# Minibinder variants against a Streptomycetaceae secreted protein

The target is a secreted protein from Streptomycetaceae.

Target sequence: MRRIGTILGAAALTVLAVPTNAHAAAVACGGGVSTGRVAVNGCISAQRGKEGRIHTREITAYIKARNTGPRAVNVSYEAFFRVVEGGHWVKLGSGRTHVPAGGTVEPTEVGSSTRVCGPVKVEIRVHARADGAAWSGWSTAGTAQCQT

Starting binder sequence: QENLDPPIKGKPKFEFQFDTVEAAHKHADIFRENNKGDKDVKIAVSRDTFDDNGTYLVNFYRQ

A model of the two together, with the target as the first chain:
């Protein structure tokens, strides 16, 4: 509060208390791909939930990147989702991030979507393009079937 | 020539998208079996209209 001496004060706001790891879903990462001197992995998490009696998963795609080059670069990226057998790739999100020379970007959310759980396997894929380079191949990560 | 389900009124709660109508029906059947005890859940295959890719949806409705 803002009493004198408080001061919080204000500042206090720290309060941004962000729980960083308490409920972080474990992520599973696919194989690495590259664009220019940036190595990229797509990662997936799946949090179970319910909508009425329908079991669901919140599927989240992440990008992880490591710039082994001598210059900082910006990296644009996109993530997609599908049911593995015969599913169409649906975009979950996209973004752009700056990666310092020699720097690493820890898994960062690209997009998420709530999907019905069931005895099916799902996967995400991510690709990226460092400025001045070609798009990478696809890094794909999947998750196990939902247990009933 | 498309083998689609009759339309269901309302907005679907969830969907999955497939490249072929056969894959859509295969998965719709899996999900119908998985939800067969819930009379309020309806599942239907439809075409994603206006999509040049010719994709199909498995839609979930709750009534």
């Amino acid at each position: 509060m803002r009493r004198i001496g408080t001061i919080l004060g204000a500042a206090a706001l720290t309060v941004l208390a962000v729980p960083t790891n308490a409920h972080a879903a474990a992520v599973a990462c696919g194989g690495g791909v590259s664009t220019g001197r940036v190595a990229v992995n797509g990662c997936i998490s799946a949090q179970r939930g319910k909508e009425g009696r329908i079991h669901t998963r919140e599927i989240t795609a992440y990008i992880k990147a490591r710039n082994t080059g001598p210059r900082a670069v910006n990296v644009s990226y996109e993530a997609f989702f599908r049911v593995v057998e015969g599913g169409h790739w649906v975009k979950l999100g996209s973004g752009r991030t700056h990666v310092p020379a020699g720097g690493t970007v820890e898994p960062t959310e690209v997009g998420s979507s709530t999907r019905v759980c069931g005895p099916v396997k799902v996967e995400i894929r991510v690709h990226a393009r460092a400025d001045g380079a070609a798009w990478s191949g696809w890094s794909t990560a999947g998750t196990a079937q939902c247990q009933t | 020539q498309e083998n689609l389900d009759p339309p269901i009124k309302g907005k679907p709660k969830f969907e999955f998208q497939f490249d072929t109508v056969e894959a859509a029906h295969k998965h719709a059947d899996i999900f119908r079996e998985n939800n067969k005890g819930d009379k309020d859940v309806k599942i239907a295959v439809s075409r994603d209209t206006f999509d040049d890719n010719g994709t199909y949806l498995v839609n979930f409705y709750r009534q």

All structures and binding effects described here are computed, not measured.

## Round 1

The binder variant with Phe18 to Leu, Asp19 to Asn and Gly37 to Asp is predicted to bind far worse than the parent (the best design so far, here the starting one). In the parent, Phe18 rests on target Val83, Gly86 and Gly87, Asp19 hydrogen-bonds to target Gly86 and His88, and Gly37 grazes target Arg53. The variant cannot be placed reliably, and no single change can be blamed.

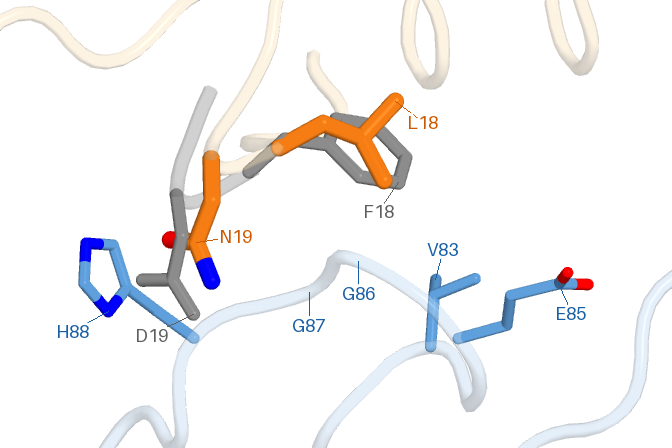
Phe18 to Leu and Asp19 to Asn near target Val83 and His88, with old side chains gray, new ones orange and target residues blue. Only one of the repeated predictions is pictured each time, with dashes for its possible hydrogen bonds; some don't hold up in repeat predictions, and the text doesn't count them.

## Round 2

With His27 to Tyr and Arg62 to Gln, predicted binding deteriorates sharply. The parent's His27 lies against target Val83 and Glu85, while its Arg62 only brushes target Gly52. The larger tyrosine may fit poorly, but there is no dependable bound structure to confirm this.

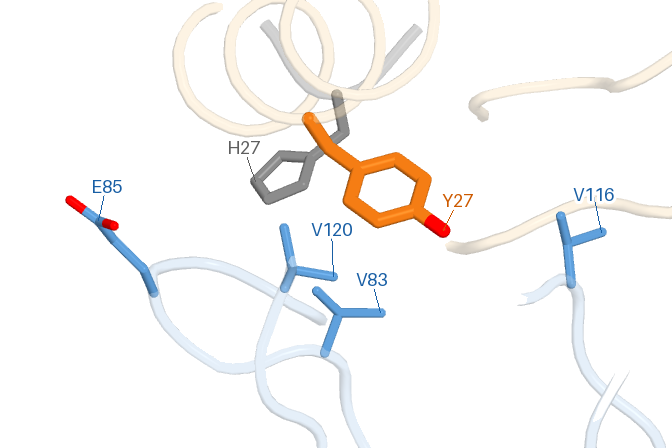
His27 to Tyr among target Val83, Glu85, Val116 and Val120.

## Round 3

According to the prediction, Lys13 to Arg with Phe18 to Gln binds far worse than the parent. The variant's placement is uncertain. Arginine keeps the charge that pairs binder Lys13 with target Glu51, so the likelier cause is losing the aromatic ring over target Val83, Gly86 and Gly87.

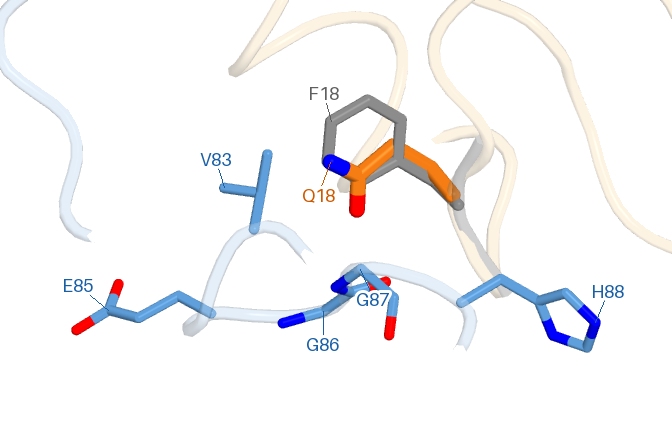
Phe18 to Gln, overlaid on the parent's pose, near target Val83, Gly86 and Gly87.

## Round 4

For Phe14 to Thr, Phe18 to His and His27 to Ala, the modelled interface is much weaker. The parent's Phe14 covers target Glu51, Ile54, Thr56 and Val116, and its Phe18 and His27 share target Val83. Smaller or more polar replacements plausibly strip packing from both patches, though no trustworthy complex emerges.

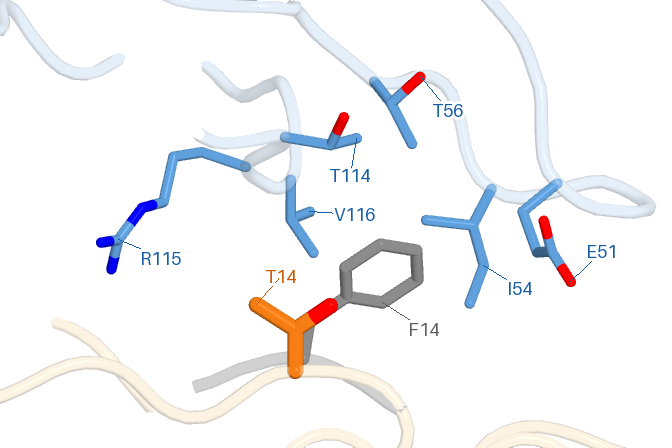
Phe14 to Thr, overlaid on the parent's pose, near target Glu51, Ile54, Thr56 and Val116.

## Round 5

In this model, Thr55 to Gln and Phe60 to Ala appear to leave the binder far worse at binding. In the parent, Thr55 touches target His88 and Phe60 meets target Val116. Removing the ring could undermine both that contact and the binder's core, but the variant has no clear docking position and neither change is tested alone.

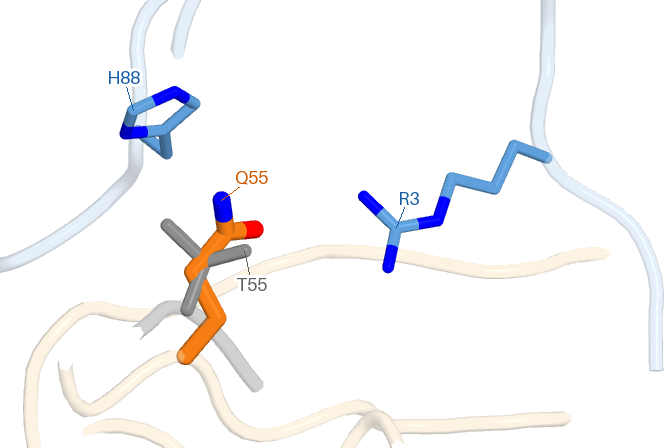
Thr55 to Gln with target Arg3 and His88.

## Round 6

The Lys13 to Glu variant is predicted to bind far worse. Lys13, on the binder's first strand, forms a salt bridge with target Glu51. The new geometry is unresolved, but putting one acid opposite another suggests repulsion.

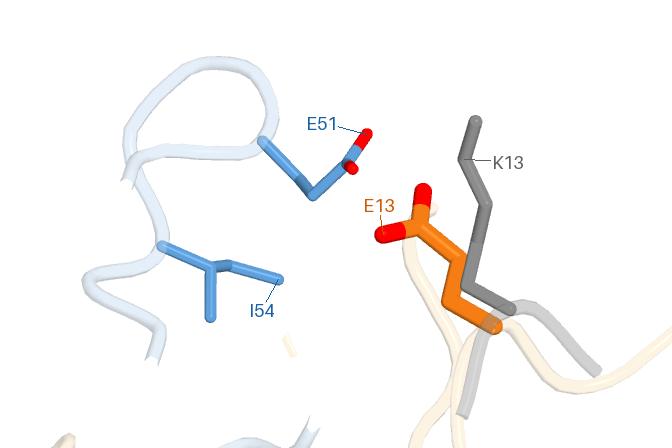
Lys13 to Glu beside target Glu51 and Ile54.

## Round 7

With Asp19 to Met, computed binding falls steeply. Binder Asp19 makes a backbone hydrogen bond with target Gly86 and both touches and hydrogen-bonds to target His88. The variant finds no convincing placement, which suggests that a long, nonpolar side chain cannot replace a short acceptor at this target loop.

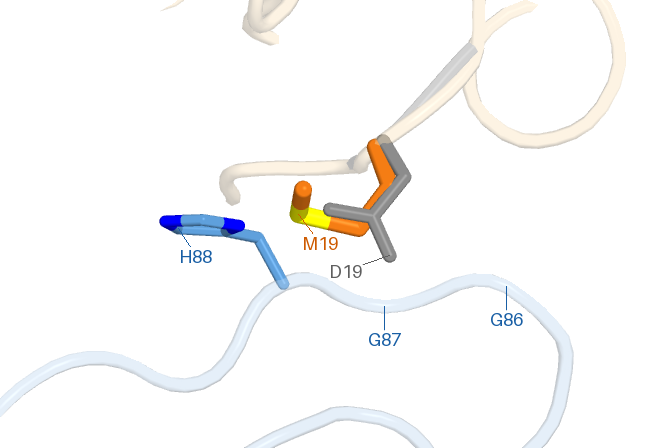
Asp19 to Met, overlaid on the parent's pose, near target Gly86, Gly87 and His88.

## Round 8

According to the prediction, Gln17 to Asn with Phe18 to Tyr binds worse than the parent. Binder Asn17 preserves the contacts with target His88 and Val90. Binder Tyr18 keeps target Gly87 but loses Val83 and Gly86, perhaps because its hydroxyl displaces the ring. A new hydrogen bond from binder His27 to the target's Glu85 backbone apparently does not compensate.

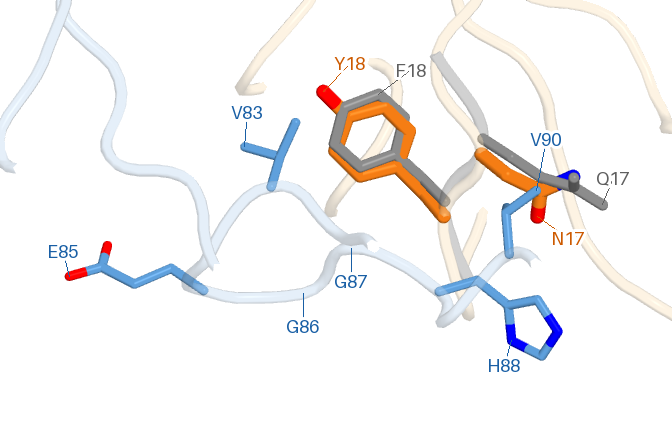
Gln17 to Asn and Phe18 to Tyr near target Val83, Gly87, His88 and Val90.

## Round 9

For Phe31 to Leu and Gly37 to Ser, the modelled interface binds about as well, and the parent is retained. Binder Leu31 holds target Val116 but gives up Val120, which binder His27 and Ile30 now touch. Binder Ser37 has no lasting contact. Target Ile54 passes from binder Phe14 to Phe60, and some packing on target Glu51 and Phe81 is lost. These shifts seem to balance.

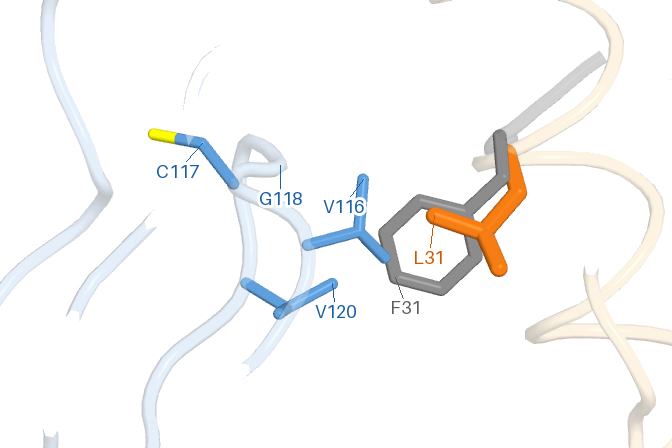
Phe31 to Leu beside target Val116 and Val120.

## Round 10

In this model, Asn35 to Tyr appears to make the binder far better at binding, and the variant becomes the parent. Asn35, on the binder's helix, has no stable target contact. Tyrosine reaches target Ile54 and Val116 and hydrogen-bonds to the backbone of Cys117, while binder Phe31 shifts from target Val116 to Gly118. The gain probably comes from one residue both covering nonpolar surface and satisfying a backbone polar group.

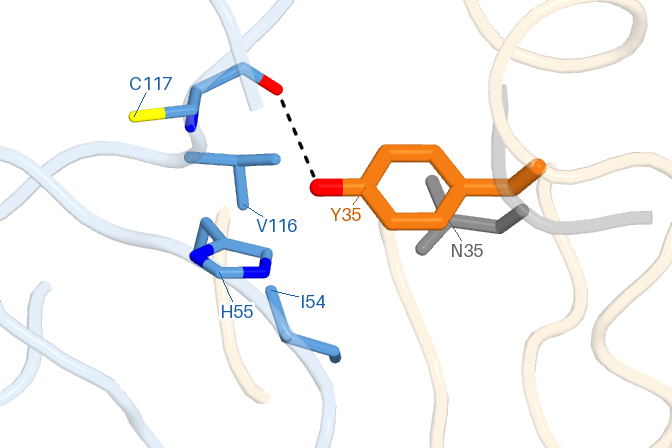
Asn35 to Tyr with target Ile54, Val116 and Cys117.

## Round 11

The variant with Lys13 to Tyr, Phe14 to Arg and Arg62 to Gly is predicted to bind far worse. It removes the charge partner of target Glu51 and the arginine that leans on target Ile54. It also puts a charge where binder Phe14 covers target Ile54 and Val116. Any of these could contribute, and no reliable arrangement is available to separate them.

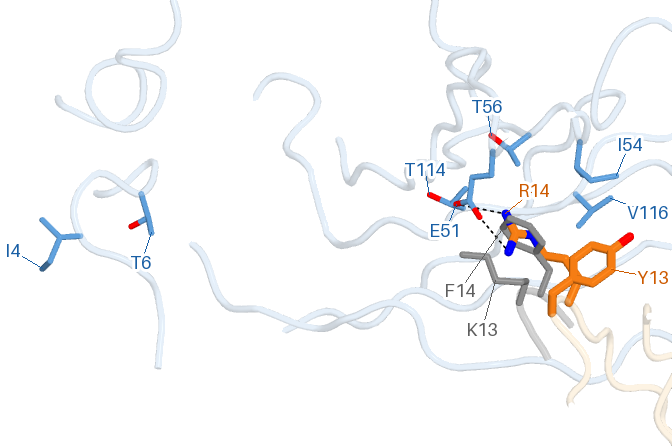
Lys13 to Tyr and Phe14 to Arg near target Glu51, Ile54, Thr56 and Val116.

## Round 12

With Ala23 to Gly and Asp40 to Leu, predicted binding deteriorates. The binder loses Ala23's contact with target Gly86 and Asp40's salt bridge with target Arg53, and neither replacement engages the target. Either loss could matter, and glycine may also loosen the helix.

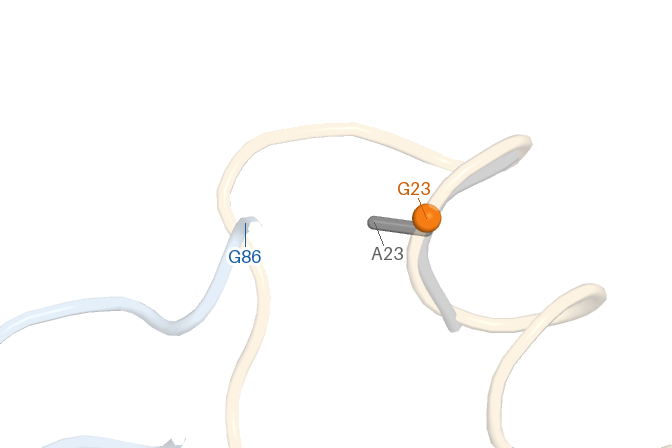
Ala23 to Gly opposite target Gly86.

## Round 13

According to the prediction, the Phe31 to Ser variant binds far worse than the parent. Binder Phe31 sits on target Gly118 and Val120, whereas serine holds neither, although binder Ile30 picks up the valine. Since leucine is tolerated in the earlier parent of round 9, the need seems to be nonpolar bulk more than aromaticity.

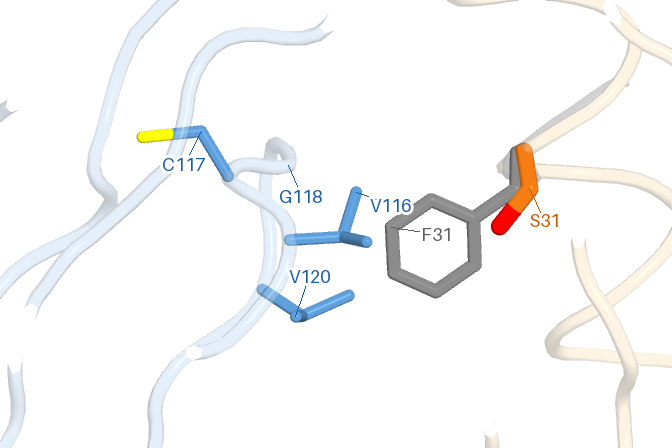
Phe31 to Ser near target Val116, Gly118 and Val120.

## Round 14

For the Gln17 to Met variant, the computed interface binds worse. Methionine keeps the backbone hydrogen bond to target His88 and the packing against target His88 and Val90, so the contacts do not explain the decline.

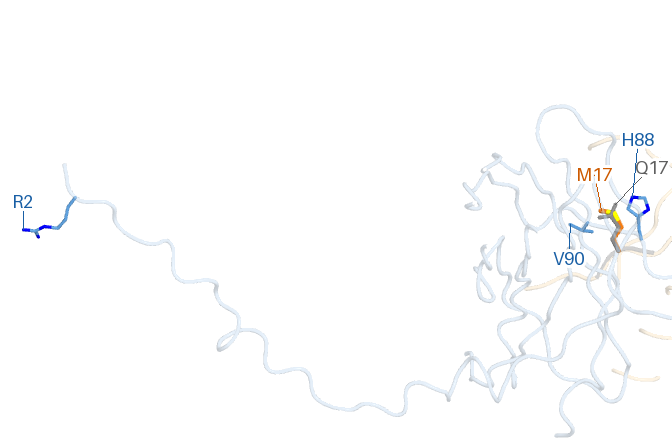
Gln17 to Met with target Arg2, His88 and Val90.

## Round 15

In this model, Asp48 to Glu appears to leave binding no better or worse, and it is not kept. Neither acid makes a persistent target contact from this binder loop, and the charge is conserved. Elsewhere, binder Gln17 trades packing on target His88 for a hydrogen bond to target Arg115.

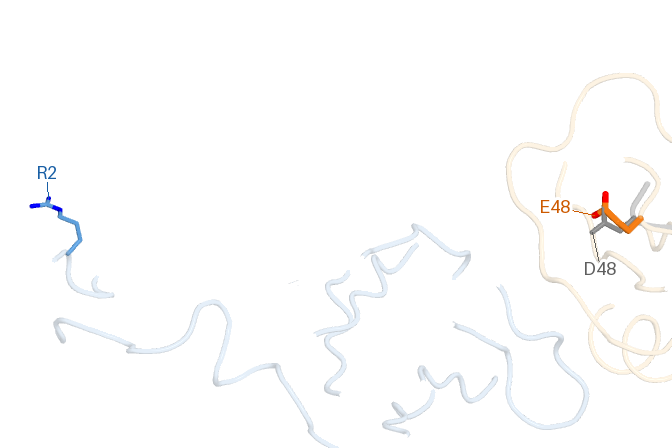
Asp48 to Glu with target Arg2.

## Round 16

The variant with Asn34 to Phe and Asn53 to Ser is predicted to bind better and becomes the parent. Binder Asn34 touches only target Pro119, while phenylalanine also spreads over target Cys117, Gly118 and Thr148. Binder position 53 merely loses a glancing contact with target His88, so the ring is the likelier contributor, though it is not tested alone. Binder Lys13 loses its salt bridge with target Glu51, suggesting that this pair is dispensable here.

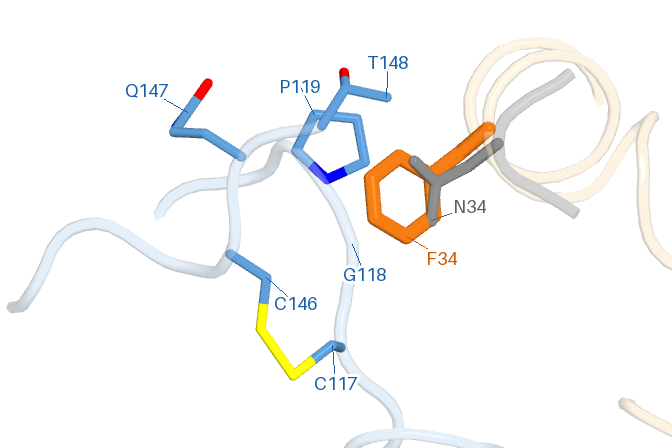
Asn34 to Phe near target Cys117, Gly118, Pro119 and Thr148.

## Round 17

With Val41 to Met, Asp48 to Asn and Phe50 to Leu, predicted binding improves, and all three changes carry forward. Binder Met41 meets target Ile54 as valine does, and binder Arg62 regains contact there. This parent's Asp48 forms a salt bridge with target Arg3 and its Phe50 touches target Arg2, and both contacts disappear. Flexible methionine may fit more closely, but the contacts give no clear explanation.

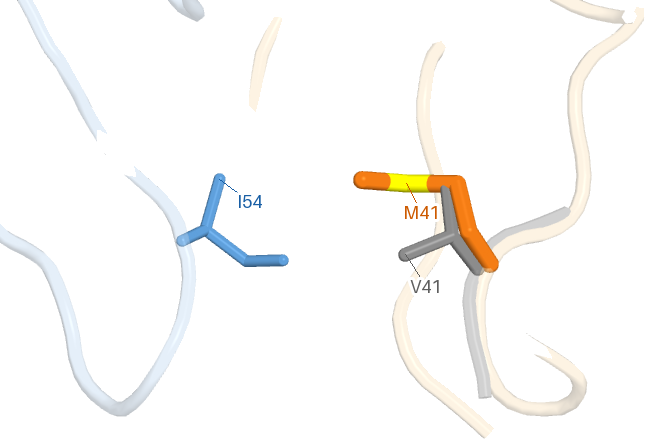
Val41 to Met beside target Ile54.

## Round 18

According to the prediction, the variant with Glu15 to Ser, His27 to Asn and Arg62 to Tyr binds about as well as the parent, which is retained. Binder Ser15 preserves the backbone hydrogen bond to target Arg115. Binder Asn27 exchanges packing on target Val83 and Glu85 for a hydrogen bond to the latter's backbone, and binder Lys26 loses its salt bridge there. Binder Tyr62 keeps target Ile54 and replaces a close approach of like charges at target Arg53 with packing and a hydrogen bond. Gains and losses may cancel.

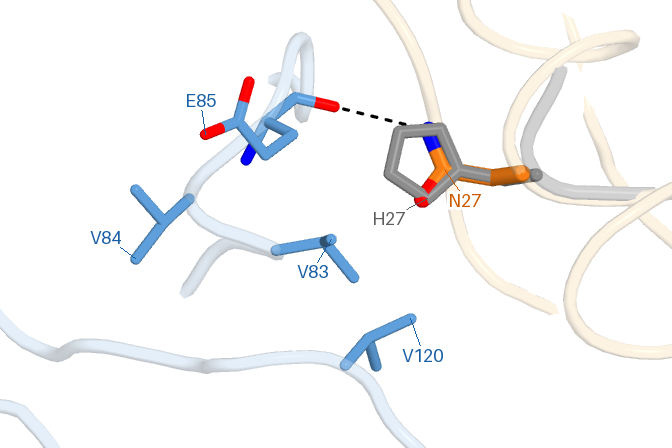
His27 to Asn near target Val83, Glu85 and Val120.

## Best design and what the target wants

The round 17 variant ranks highest, with predicted binding far better than the starting design's. It carries Asn34 to Phe, Asn35 to Tyr, Val41 to Met, Asp48 to Asn, Phe50 to Leu and Asn53 to Ser.

Final binder sequence: QENLDPPIKGKPKFEFQFDTVEAAHKHADIFREFYKGDKDMKIAVSRNTLDDSGTYLVNFYRQ

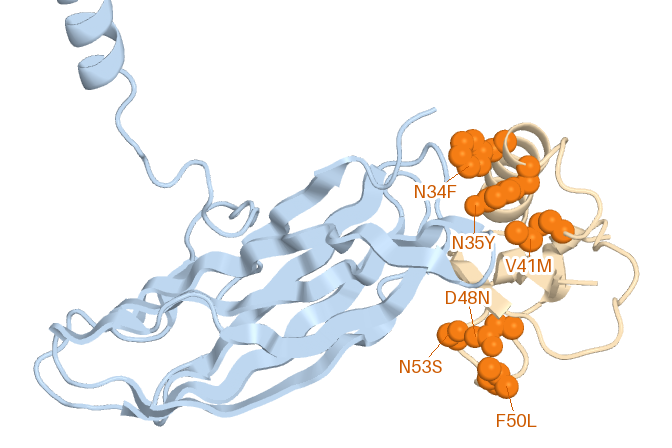
The final complex, with the target pale blue, the binder pale orange and side chains that differ from the start as orange spheres.

The predictions favor a binder helix that lays large side chains over the target from Val116 to Val120. Tyrosine at binder position 35 has the clearest support, along with nonpolar bulk at 31. Phenylalanine at 34 and, outside the helix, methionine at 41 are supported only in combination with other changes.

Along the binder's first strand, the favored design has Phe14 over target Ile54 and Val116, Phe16 (never varied) over target Phe81 and Val83, and Phe18 over target Val83, Gly86 and Gly87. Binder Gln17 and Asp19 hydrogen-bond to the target loop at His88 and Gly86, and both are preferred to methionine.

The predictions disfavor an acid at binder position 13, opposite target Glu51, and a small polar residue at binder position 31. Every variant replacing binder Phe14, Phe18 or Phe60 also ranks lower, though always with other changes present, so these rings are best kept.